Side-chain substitutions in a minibinder against a DUF192 protein

The target is a DUF192 domain-containing protein from the DPANN group.

Target sequence: MIIYFPYKGKKLSVDVKRLGYFSKGVGLMFKSRNSGNLLFEFKKNTGISIHSYFVFFPFLAIWLDDKNKIIEWKVVKPFTFRIKPKIKFRRLVEIPINGENRKIISLFVGKGKV

Starting binder sequence: MLLGKFKFKFEDDDPDSDFSYTMEIFIYELEDGTIVVVPIFEYKDGKSAIVVFIIKDGKVTEYMYPKEN

Here is the predicted structure of the unmutated complex.
Amino acid sequence: MIIYFPYKGKKLSVDVKRLGYFSKGVGLMFKSRNSGNLLFEFKKNTGISIHSYFVFFPFLAIWLDDKNKIIEWKVVKPFTFRIKPKIKFRRLVEIPINGENRKIISLFVGKGKV
Amino acid sequence: MLLGKFKFKFEDDDPDSDFSYTMEIFIYELEDGTIVVVPIFEYKDGKSAIVVFIIKDGKVTEYMYPKEN
Repeated sequence: MIIYFPYKGKKLSVDVKRLGYFSKGVGLMFKSRNSGNLLFEFKKNTGISIHSYFVFFPFLAIWLDDKNKIIEWKVVKPFTFRIKPKIKFRRLVEIPINGENRKIISLFVGKGKV
Repeated sequence: MLLGKFKFKFEDDDPDSDFSYTMEIFIYELEDGTIVVVPIFEYKDGKSAIVVFIIKDGKVTEYMYPKEN
């Protein structure tokens, strides 16, 4: 599916897989870096932390509010214990840092950083 | 052949969250070099899931039980 969200005056679009309840526990664990982008969607605003144990590649995490406005974004390295934004969020998009995602990654991190 | 077994606990520090779990991961290598990874999740609310990753020739196939579709 495609998720749309505003960033720096543009409407970005990302092809994502919406995760079910159990798939949220798995996330990117043991997946290939080309496995696709993930959407974590919650029924209410949440302060849940994420981790990257058993994730073997860096990824861009984008936390969104209930109107898909970006709250915060971070590059998450493999095997990071606990990451969360400063305020509660409604949606989380996880985007593996890979060649396919180069354009979207460069909007946040800039060229040459992977 | 069993390559490893790992147990890890994820606890959310948000008191309103019910998304805490324990996970035990079994990792096997088959005779042809295929890697099989089996995470078993037990959630705080009593729900559980088993995932099987089959890693062969740079490809990963995922199975989840119970199914979500």

All structures and changes in binding described here are computed, and none has been checked by experiment.

The first design makes the substitution M64L in binder strand 5, where methionine lies against Phe22 and Ser23 of a target helix. Predicted affinity is about the same, and the starting sequence remains the working design. Leucine keeps the contact with Phe22 and gives up Ser23, which suggests that reaching the serine matters little.

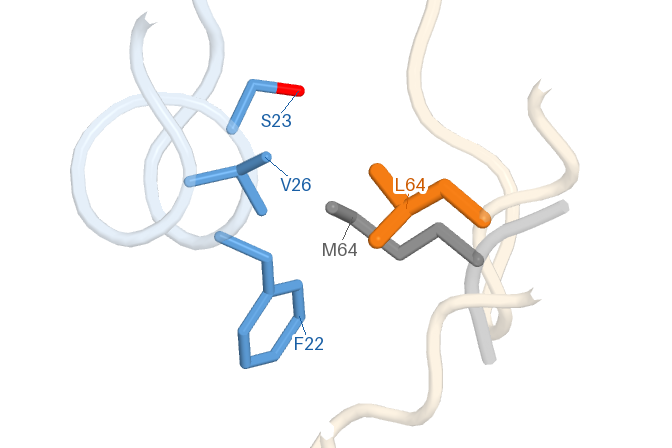
M64L beside target Phe22, Ser23 and Val26, with the old side chain in gray, the new one in orange and target residues in blue. Each close-up shows one of several predicted models, with close polar atoms joined by dashes; the discussion ignores those that don't recur across predictions.

I25R changes a strand 2 isoleucine that rests on target Phe30 and Phe54. The substitution is predicted to diminish binding and is not kept. The binder cannot be placed reliably, so the arginine's contacts are unknown, but a charged group is probably a poor replacement for hydrocarbon on this nonpolar patch.

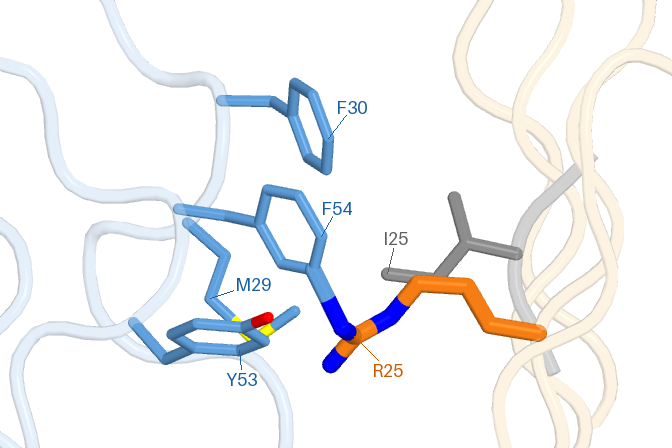
I25R with target Met29, Phe30, Tyr53 and Phe54.

E68D shortens a loop glutamate near the binder's C terminus. Glu68 touches target Gly20 and Phe22, and hydrogen-bonds to the target backbone from Tyr21 to Ser23 and to the Ser23 side chain. Computed binding hardly moves, and glutamate stays. Aspartate preserves these hydrogen bonds except the one to Tyr21, so it seems to do much the same job.

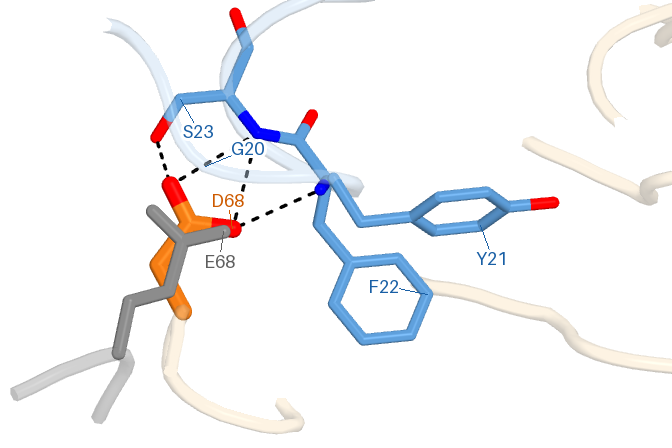
E68D with target Gly20, Tyr21, Phe22 and Ser23.

I27V trims a strand 2 residue that has no persistent contact with the target. The calculation is indifferent to it, and the working design is unchanged. Valine also stays clear of the target, so the missing methyl group probably has little to contribute in this pose.

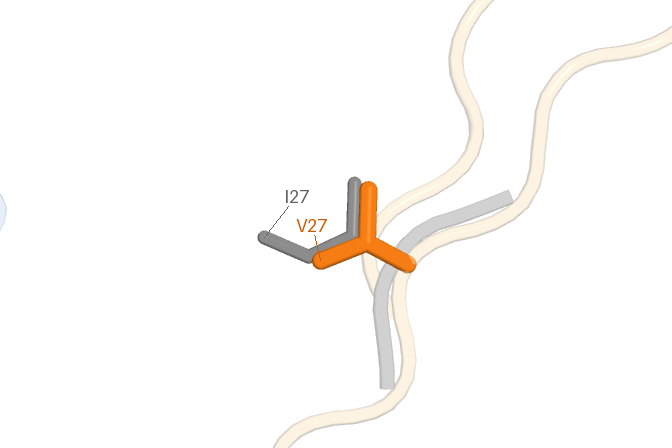
I27V, with no target residue near enough to be drawn.

E68K reverses the charge of the glutamate that hydrogen-bonds to the start of the target helix. Predicted affinity is essentially unchanged, and lysine is not adopted. Those hydrogen bonds vanish, and the new positive charge sits near target Lys17. Elsewhere some nonpolar contacts are lost, while the backbone of binder Lys9 bonds to target Arg82 and binder Asp12 bonds to target Thr46, which may compensate.

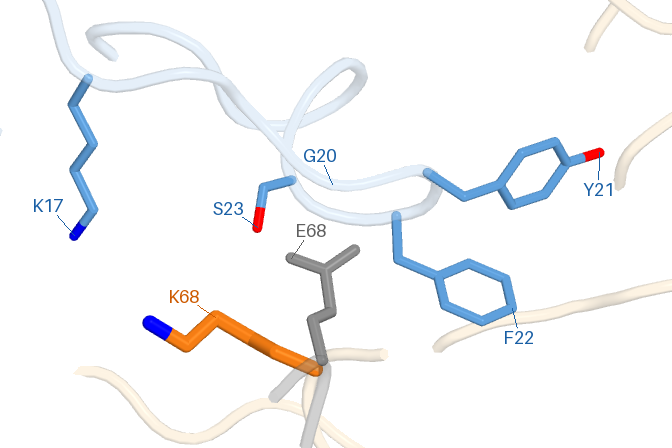
E68K with target Lys17 and Gly20 through Ser23.

E68V replaces the same hydrogen-bonding glutamate with a small nonpolar residue. Computed binding again holds level, so Glu68 remains. Valine touches only target Phe22, while binder Lys9 gains a backbone hydrogen bond to target Arg82, and binder Asp12 bonds to target Thr46 and Gly47. With acidic, basic and nonpolar residues faring alike, the hydrogen bonds at position 68 appear replaceable.

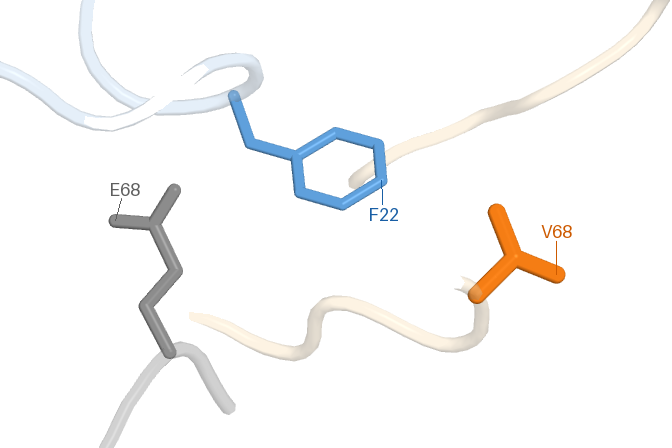
E68V beside target Phe22, with the old binder laid onto the new pose.

P66V exchanges a strand 5 proline that leans on target Phe22. It is predicted to boost binding greatly, and this sequence becomes the working design. Valine still meets Phe22, but the binder shifts on the target. The backbone of binder Lys9 bonds to target Arg82, and binder Asp12 leaves target Ile48 to lie against Thr46 and bond to the Gly47 backbone.

Valine suits a β strand and has the backbone NH that proline lacks, so a more regular strand may let the sheet seat better. The new contacts alone do not explain the gain, since similar ones appear with E68V.

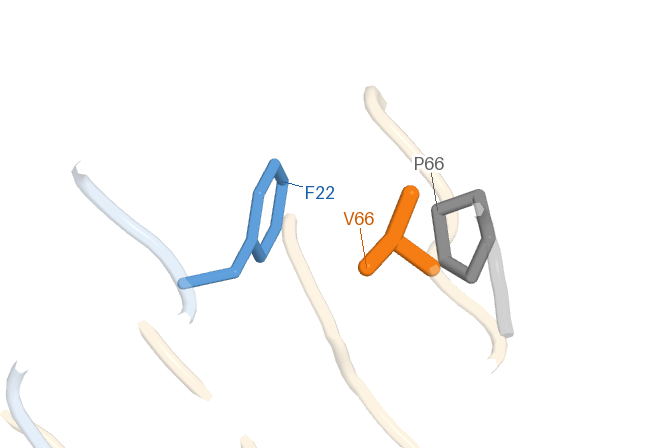
P66V beside target Phe22, with the old binder superimposed on the new pose.

The next design is F8N/F19Q/D45H. In the working design, Phe8 of strand 1 contacts target Tyr53, and loop residue Phe19 contacts target Tyr21, Lys24, Phe42 and Ile48. Binder Asp45, in another loop, has no lasting partner on the target. Predicted affinity is higher, and all three substitutions join V66 in the working design.

Asn8 hydrogen-bonds to target Tyr53 and Arg82 and to the Phe81 backbone. Gln19 retains only Phe42, and His45 stays out of contact. Binder Phe6 now meets target Tyr53, and binder Asp14 moves its salt bridge from target Lys88 to Lys44. An amide matched to these polar groups at position 8 is a plausible source of the gain, but no substitution is tested alone.

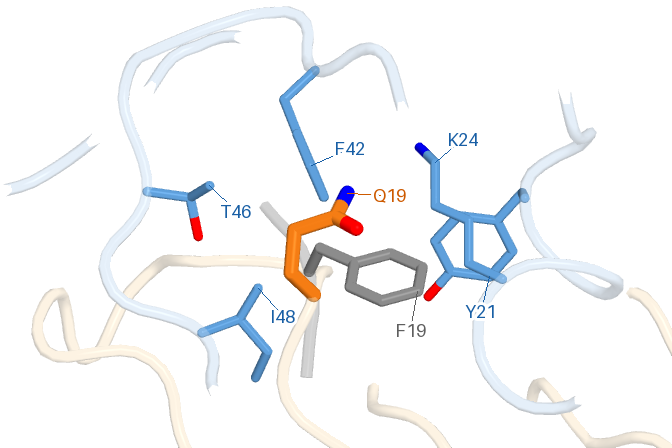
F19Q with target Tyr21, Lys24, Phe42, Thr46 and Ile48.

F6I/M64D/K67W alters strand 1 at Phe6, which touches target Tyr53, and strand 5 at Met64 and Lys67, which respectively rest on and graze target Phe22. Computed binding goes down sharply, and the design is dropped. Ile6 reaches target Tyr53 and Phe54, but neither Asp64 nor Trp67 holds a contact. Since leucine is tolerated at position 64, exchanging nonpolar cover of Phe22 for a charge is a reasonable suspect, though the other changes may share the cost.

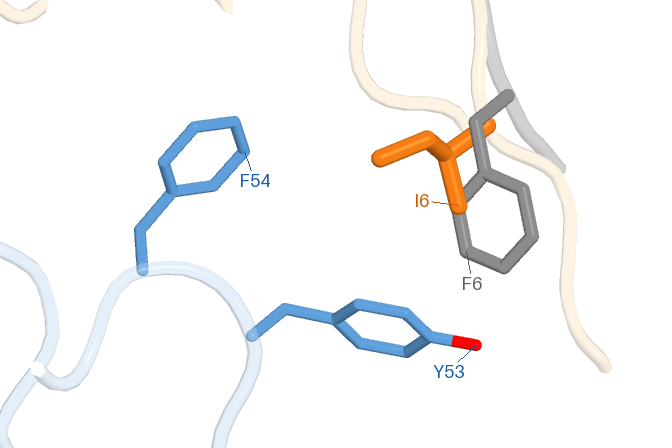
F6I with target Tyr53 and Phe54.

E62K reverses the charge of a strand 5 glutamate that forms a salt bridge with target Lys31. The calculation shows no clear preference, and glutamate is retained. Lysine loses the bridge and only brushes target Val26. The ion pair probably adds little, as is common when water competes for both charges.

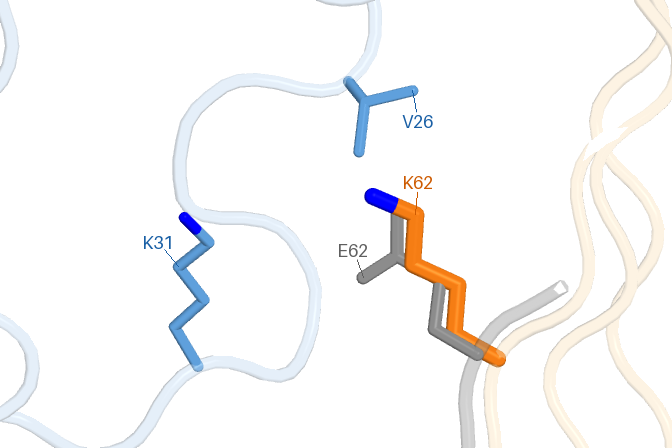
E62K with target Val26 and Lys31.

F10W/D12L/D18Q changes strand 1 and the following loop. Binder Phe10 lies against target Ile48, Ser49 and His51, Asp12 hydrogen-bonds to target Thr46 and the Gly47 backbone, and the Asp18 backbone bonds to target Tyr21. The combination is strongly disfavored by the calculation and is set aside. Trp10 moves to target Tyr53 and Leu12 to Ile48, while Gln18 keeps the backbone bond. Binder Asn8 also loses its bonds to target Tyr53 and Phe81. A larger ring and the loss of a polar anchor may together displace this edge of the binder.

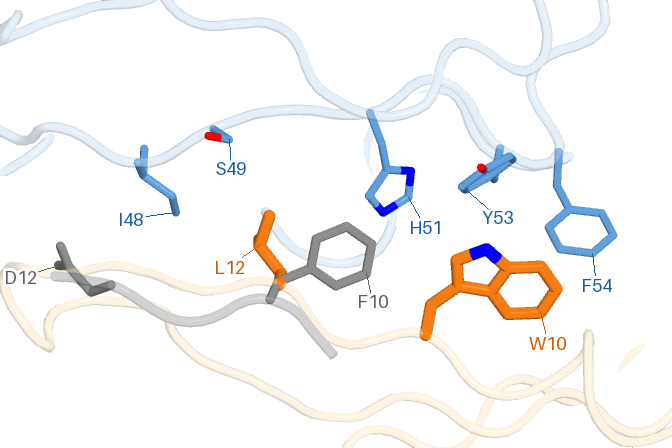
F10W/D12L with target Ile48, Ser49, His51, Tyr53 and Phe54, the old binder laid onto the new pose.

P39V replaces a strand 3 proline in contact with target Met29. Predicted affinity is lower, so proline stays. Valine scarcely reaches Met29, and binder Asn8 loses its hydrogen bond to target Tyr53. The exchange favored at position 66 thus does not transfer here, perhaps because this proline gives the strand a shape that fits the target.

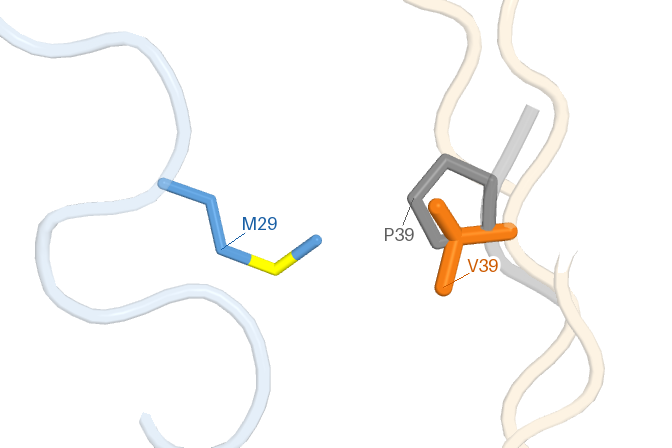
P39V beside target Met29.

D13E/F41V/V60S spans three parts of the binder. Loop residue Asp13 pairs with target Lys84 and touches Lys88, Phe41 of strand 3 covers target Gly25 and Val26, and Val60 of strand 5 meets target Phe30. The design is predicted to diminish binding greatly and is not carried forward. Glu13 keeps the aspartate's contacts, and Ser60 bonds to the Phe30 backbone, but Val41 no longer reaches the helix. Lost nonpolar contact is the likely cost, since a glycine leaves a hollow on a helix that a ring can fill more readily than valine.

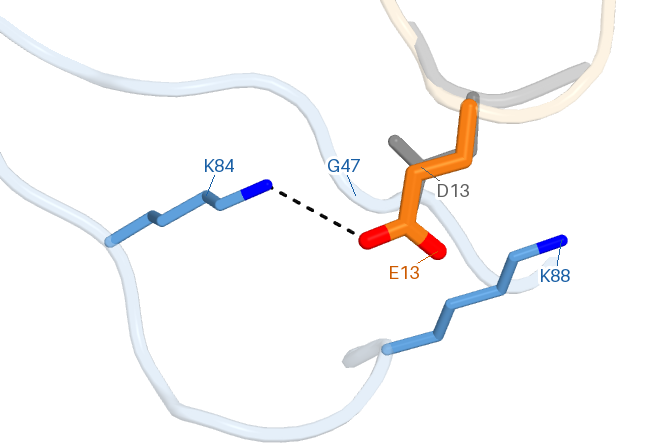
D13E with target Gly47, Lys84 and Lys88.

D12N removes the charge from the loop aspartate that bonds to target Thr46 and Gly47, while keeping its size. Computed binding goes down, and aspartate is retained. Asparagine settles instead against target Ile48 and Ser49, bonding to the Ser49 backbone, and binder Asn8 loses its bonds to target Phe81 and Arg82. This single substitution suggests that the carboxylate, a strong hydrogen-bond acceptor, holds the loop and the adjoining strand in position.

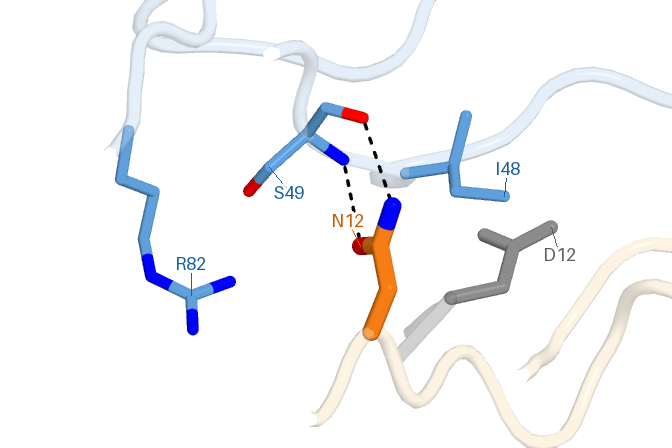
D12N with target Ile48, Ser49 and Arg82, the old binder superimposed on the new pose.

D12Q/A49F/V51Y replaces the same partner of target Thr46 and Gly47, and enlarges strand 4 residues Ala49 and Val51, which touch target Phe22 and Val26 respectively. Predicted affinity is much lower, and the working design stands. Gln12 trades the hydrogen bonds for contact with target Ile48. The new rings keep their predecessors' partners, but binder Tyr43 and Glu68 lose hold of target Phe22. Crowding at the helix may add to the cost of releasing the loop.

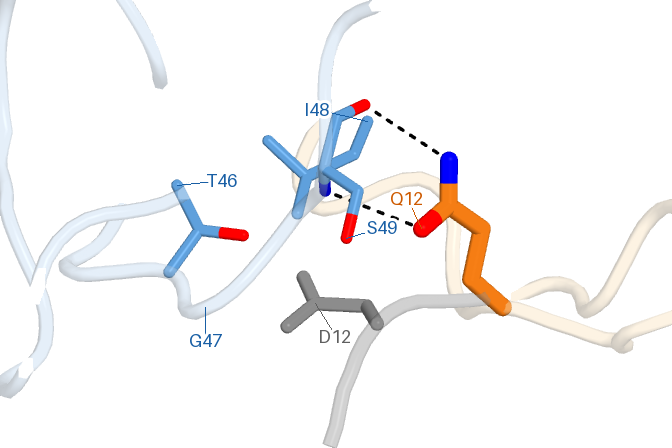
D12Q with target Thr46, Gly47, Ile48 and Ser49.

In F10D/D12H/V66L, the residues replaced are binder Phe10, against target Ile48, Ser49 and His51; Asp12, bonded to target Thr46 and Gly47; and Val66, against target Phe22. The calculation strongly disfavors the design, and it is discarded. Leu66 still meets Phe22, but Asp10 has no stable contact and His12 only skims Ser49. Binder Asp14 takes over at Thr46 and Gly47, while Asn8 loses its bonds to target Phe81 and Arg82. The contacts point to disruption around strand 1, although the three effects cannot be separated.

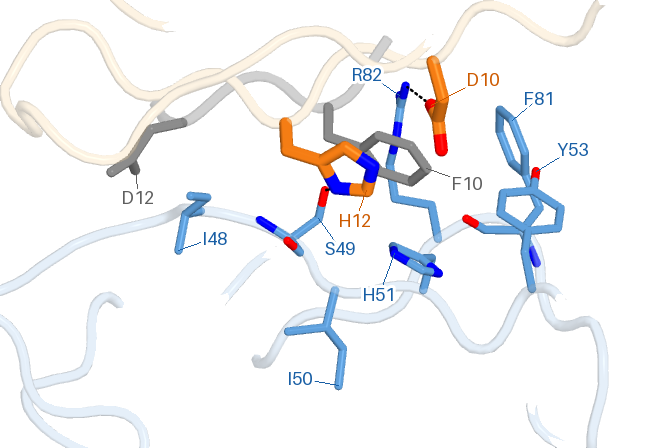
F10D/D12H with target Ile48 through His51, Tyr53, Phe81 and Arg82, the old binder laid onto the new pose.

D14H/K47R/F53W changes the loop aspartate paired with target Lys44 and two strand 4 residues: Lys47, against target Tyr21 and Phe22, and Phe53, against target Met29 and Phe30. It is predicted to diminish binding and is not kept. His14 hydrogen-bonds to target Lys88, Arg47 keeps the lysine's partners, and Trp53 adds target Val26. However, binder Phe41 loses Val26 and binder Pro39 loses Met29. The larger ring may displace its neighbors, and the missing salt bridge may also contribute.

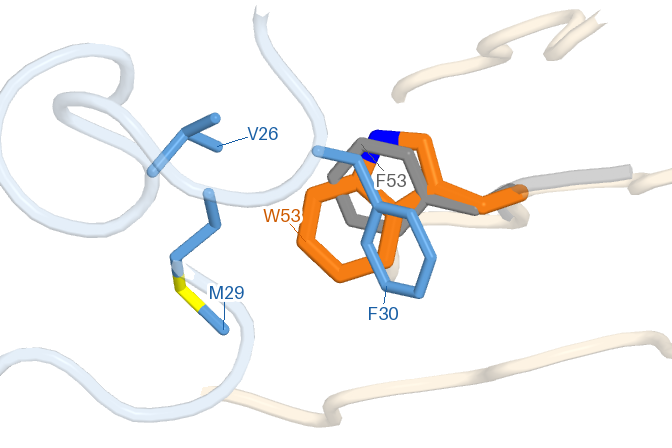
F53W with target Val26, Met29 and Phe30.

D13L/V37A/F41W replaces the loop aspartate that contacts target Lys84 and Lys88, together with strand 3 residues Val37, on target Phe30 and Phe54, and Phe41, on target Gly25 and Val26. Computed binding falls steeply, and the substitutions are not adopted. Leu13 touches target Gly47, Lys84, Pro85 and Ile87 and makes a backbone bond to Gly47, but cannot form the salt bridge. Ala37 loses Phe54, Trp41 keeps the helix contacts, and binder Asn8 loses its bond to target Phe81. The added loop contacts apparently fail to repay the lost charge pairing and thinner packing, though no single cause is isolated.

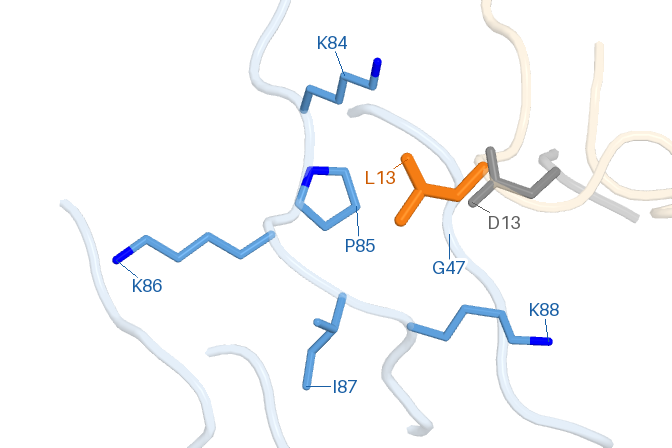
D13L with target Gly47 and Lys84 through Lys88.

The best design overall carries F8N/F19Q/D45H/P66V. Its predicted affinity is much higher than that of the starting binder, and its interface is modelled with confidence.

Final binder sequence: MLLGKFKNKFEDDDPDSDQSYTMEIFIYELEDGTIVVVPIFEYKHGKSAIVVFIIKDGKVTEYMYVKEN

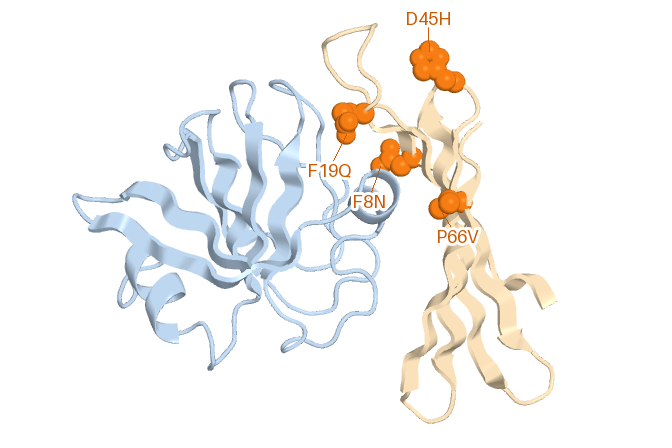
The final complex, with the target in pale blue, the binder in pale orange and side chains that differ from the start as orange spheres.

Against this target, the predictions favor a closely fitted, largely nonpolar sheet over target Phe22, Gly25, Val26, Met29, Phe30 and Phe54. Binder Ile25, Val37, Pro39, Phe41, Ala49, Val51, Phe53, Val60, Met64 and Val66 supply much of that face. Single substitutions support valine over proline at 66, proline over valine at 39, isoleucine over arginine at 25, and either methionine or leucine at 64. Designs that shrink, enlarge or add polarity to other residues of this face are disfavored, although that evidence comes from combined substitutions.

Along strand 1 and its loop, the predictions favor specific polar contacts on either side of binder Phe10, which covers target Ile48, Ser49 and His51. Binder Asn8, favored as part of a group, bonds to target Tyr53, Phe81 and Arg82, and binder Asp13 and Asp14 pair with target Lys84 and Lys44. Aspartate at 12, facing target Thr46 and Gly47, has the clearest support, since every design that replaces it is disfavored, even with asparagine alone. Binder positions 62 and 68 tolerate charge reversal despite their polar contacts. The changes to avoid are those that put charge on the nonpolar face, disturb its fit, or release the Asp12 loop from the target.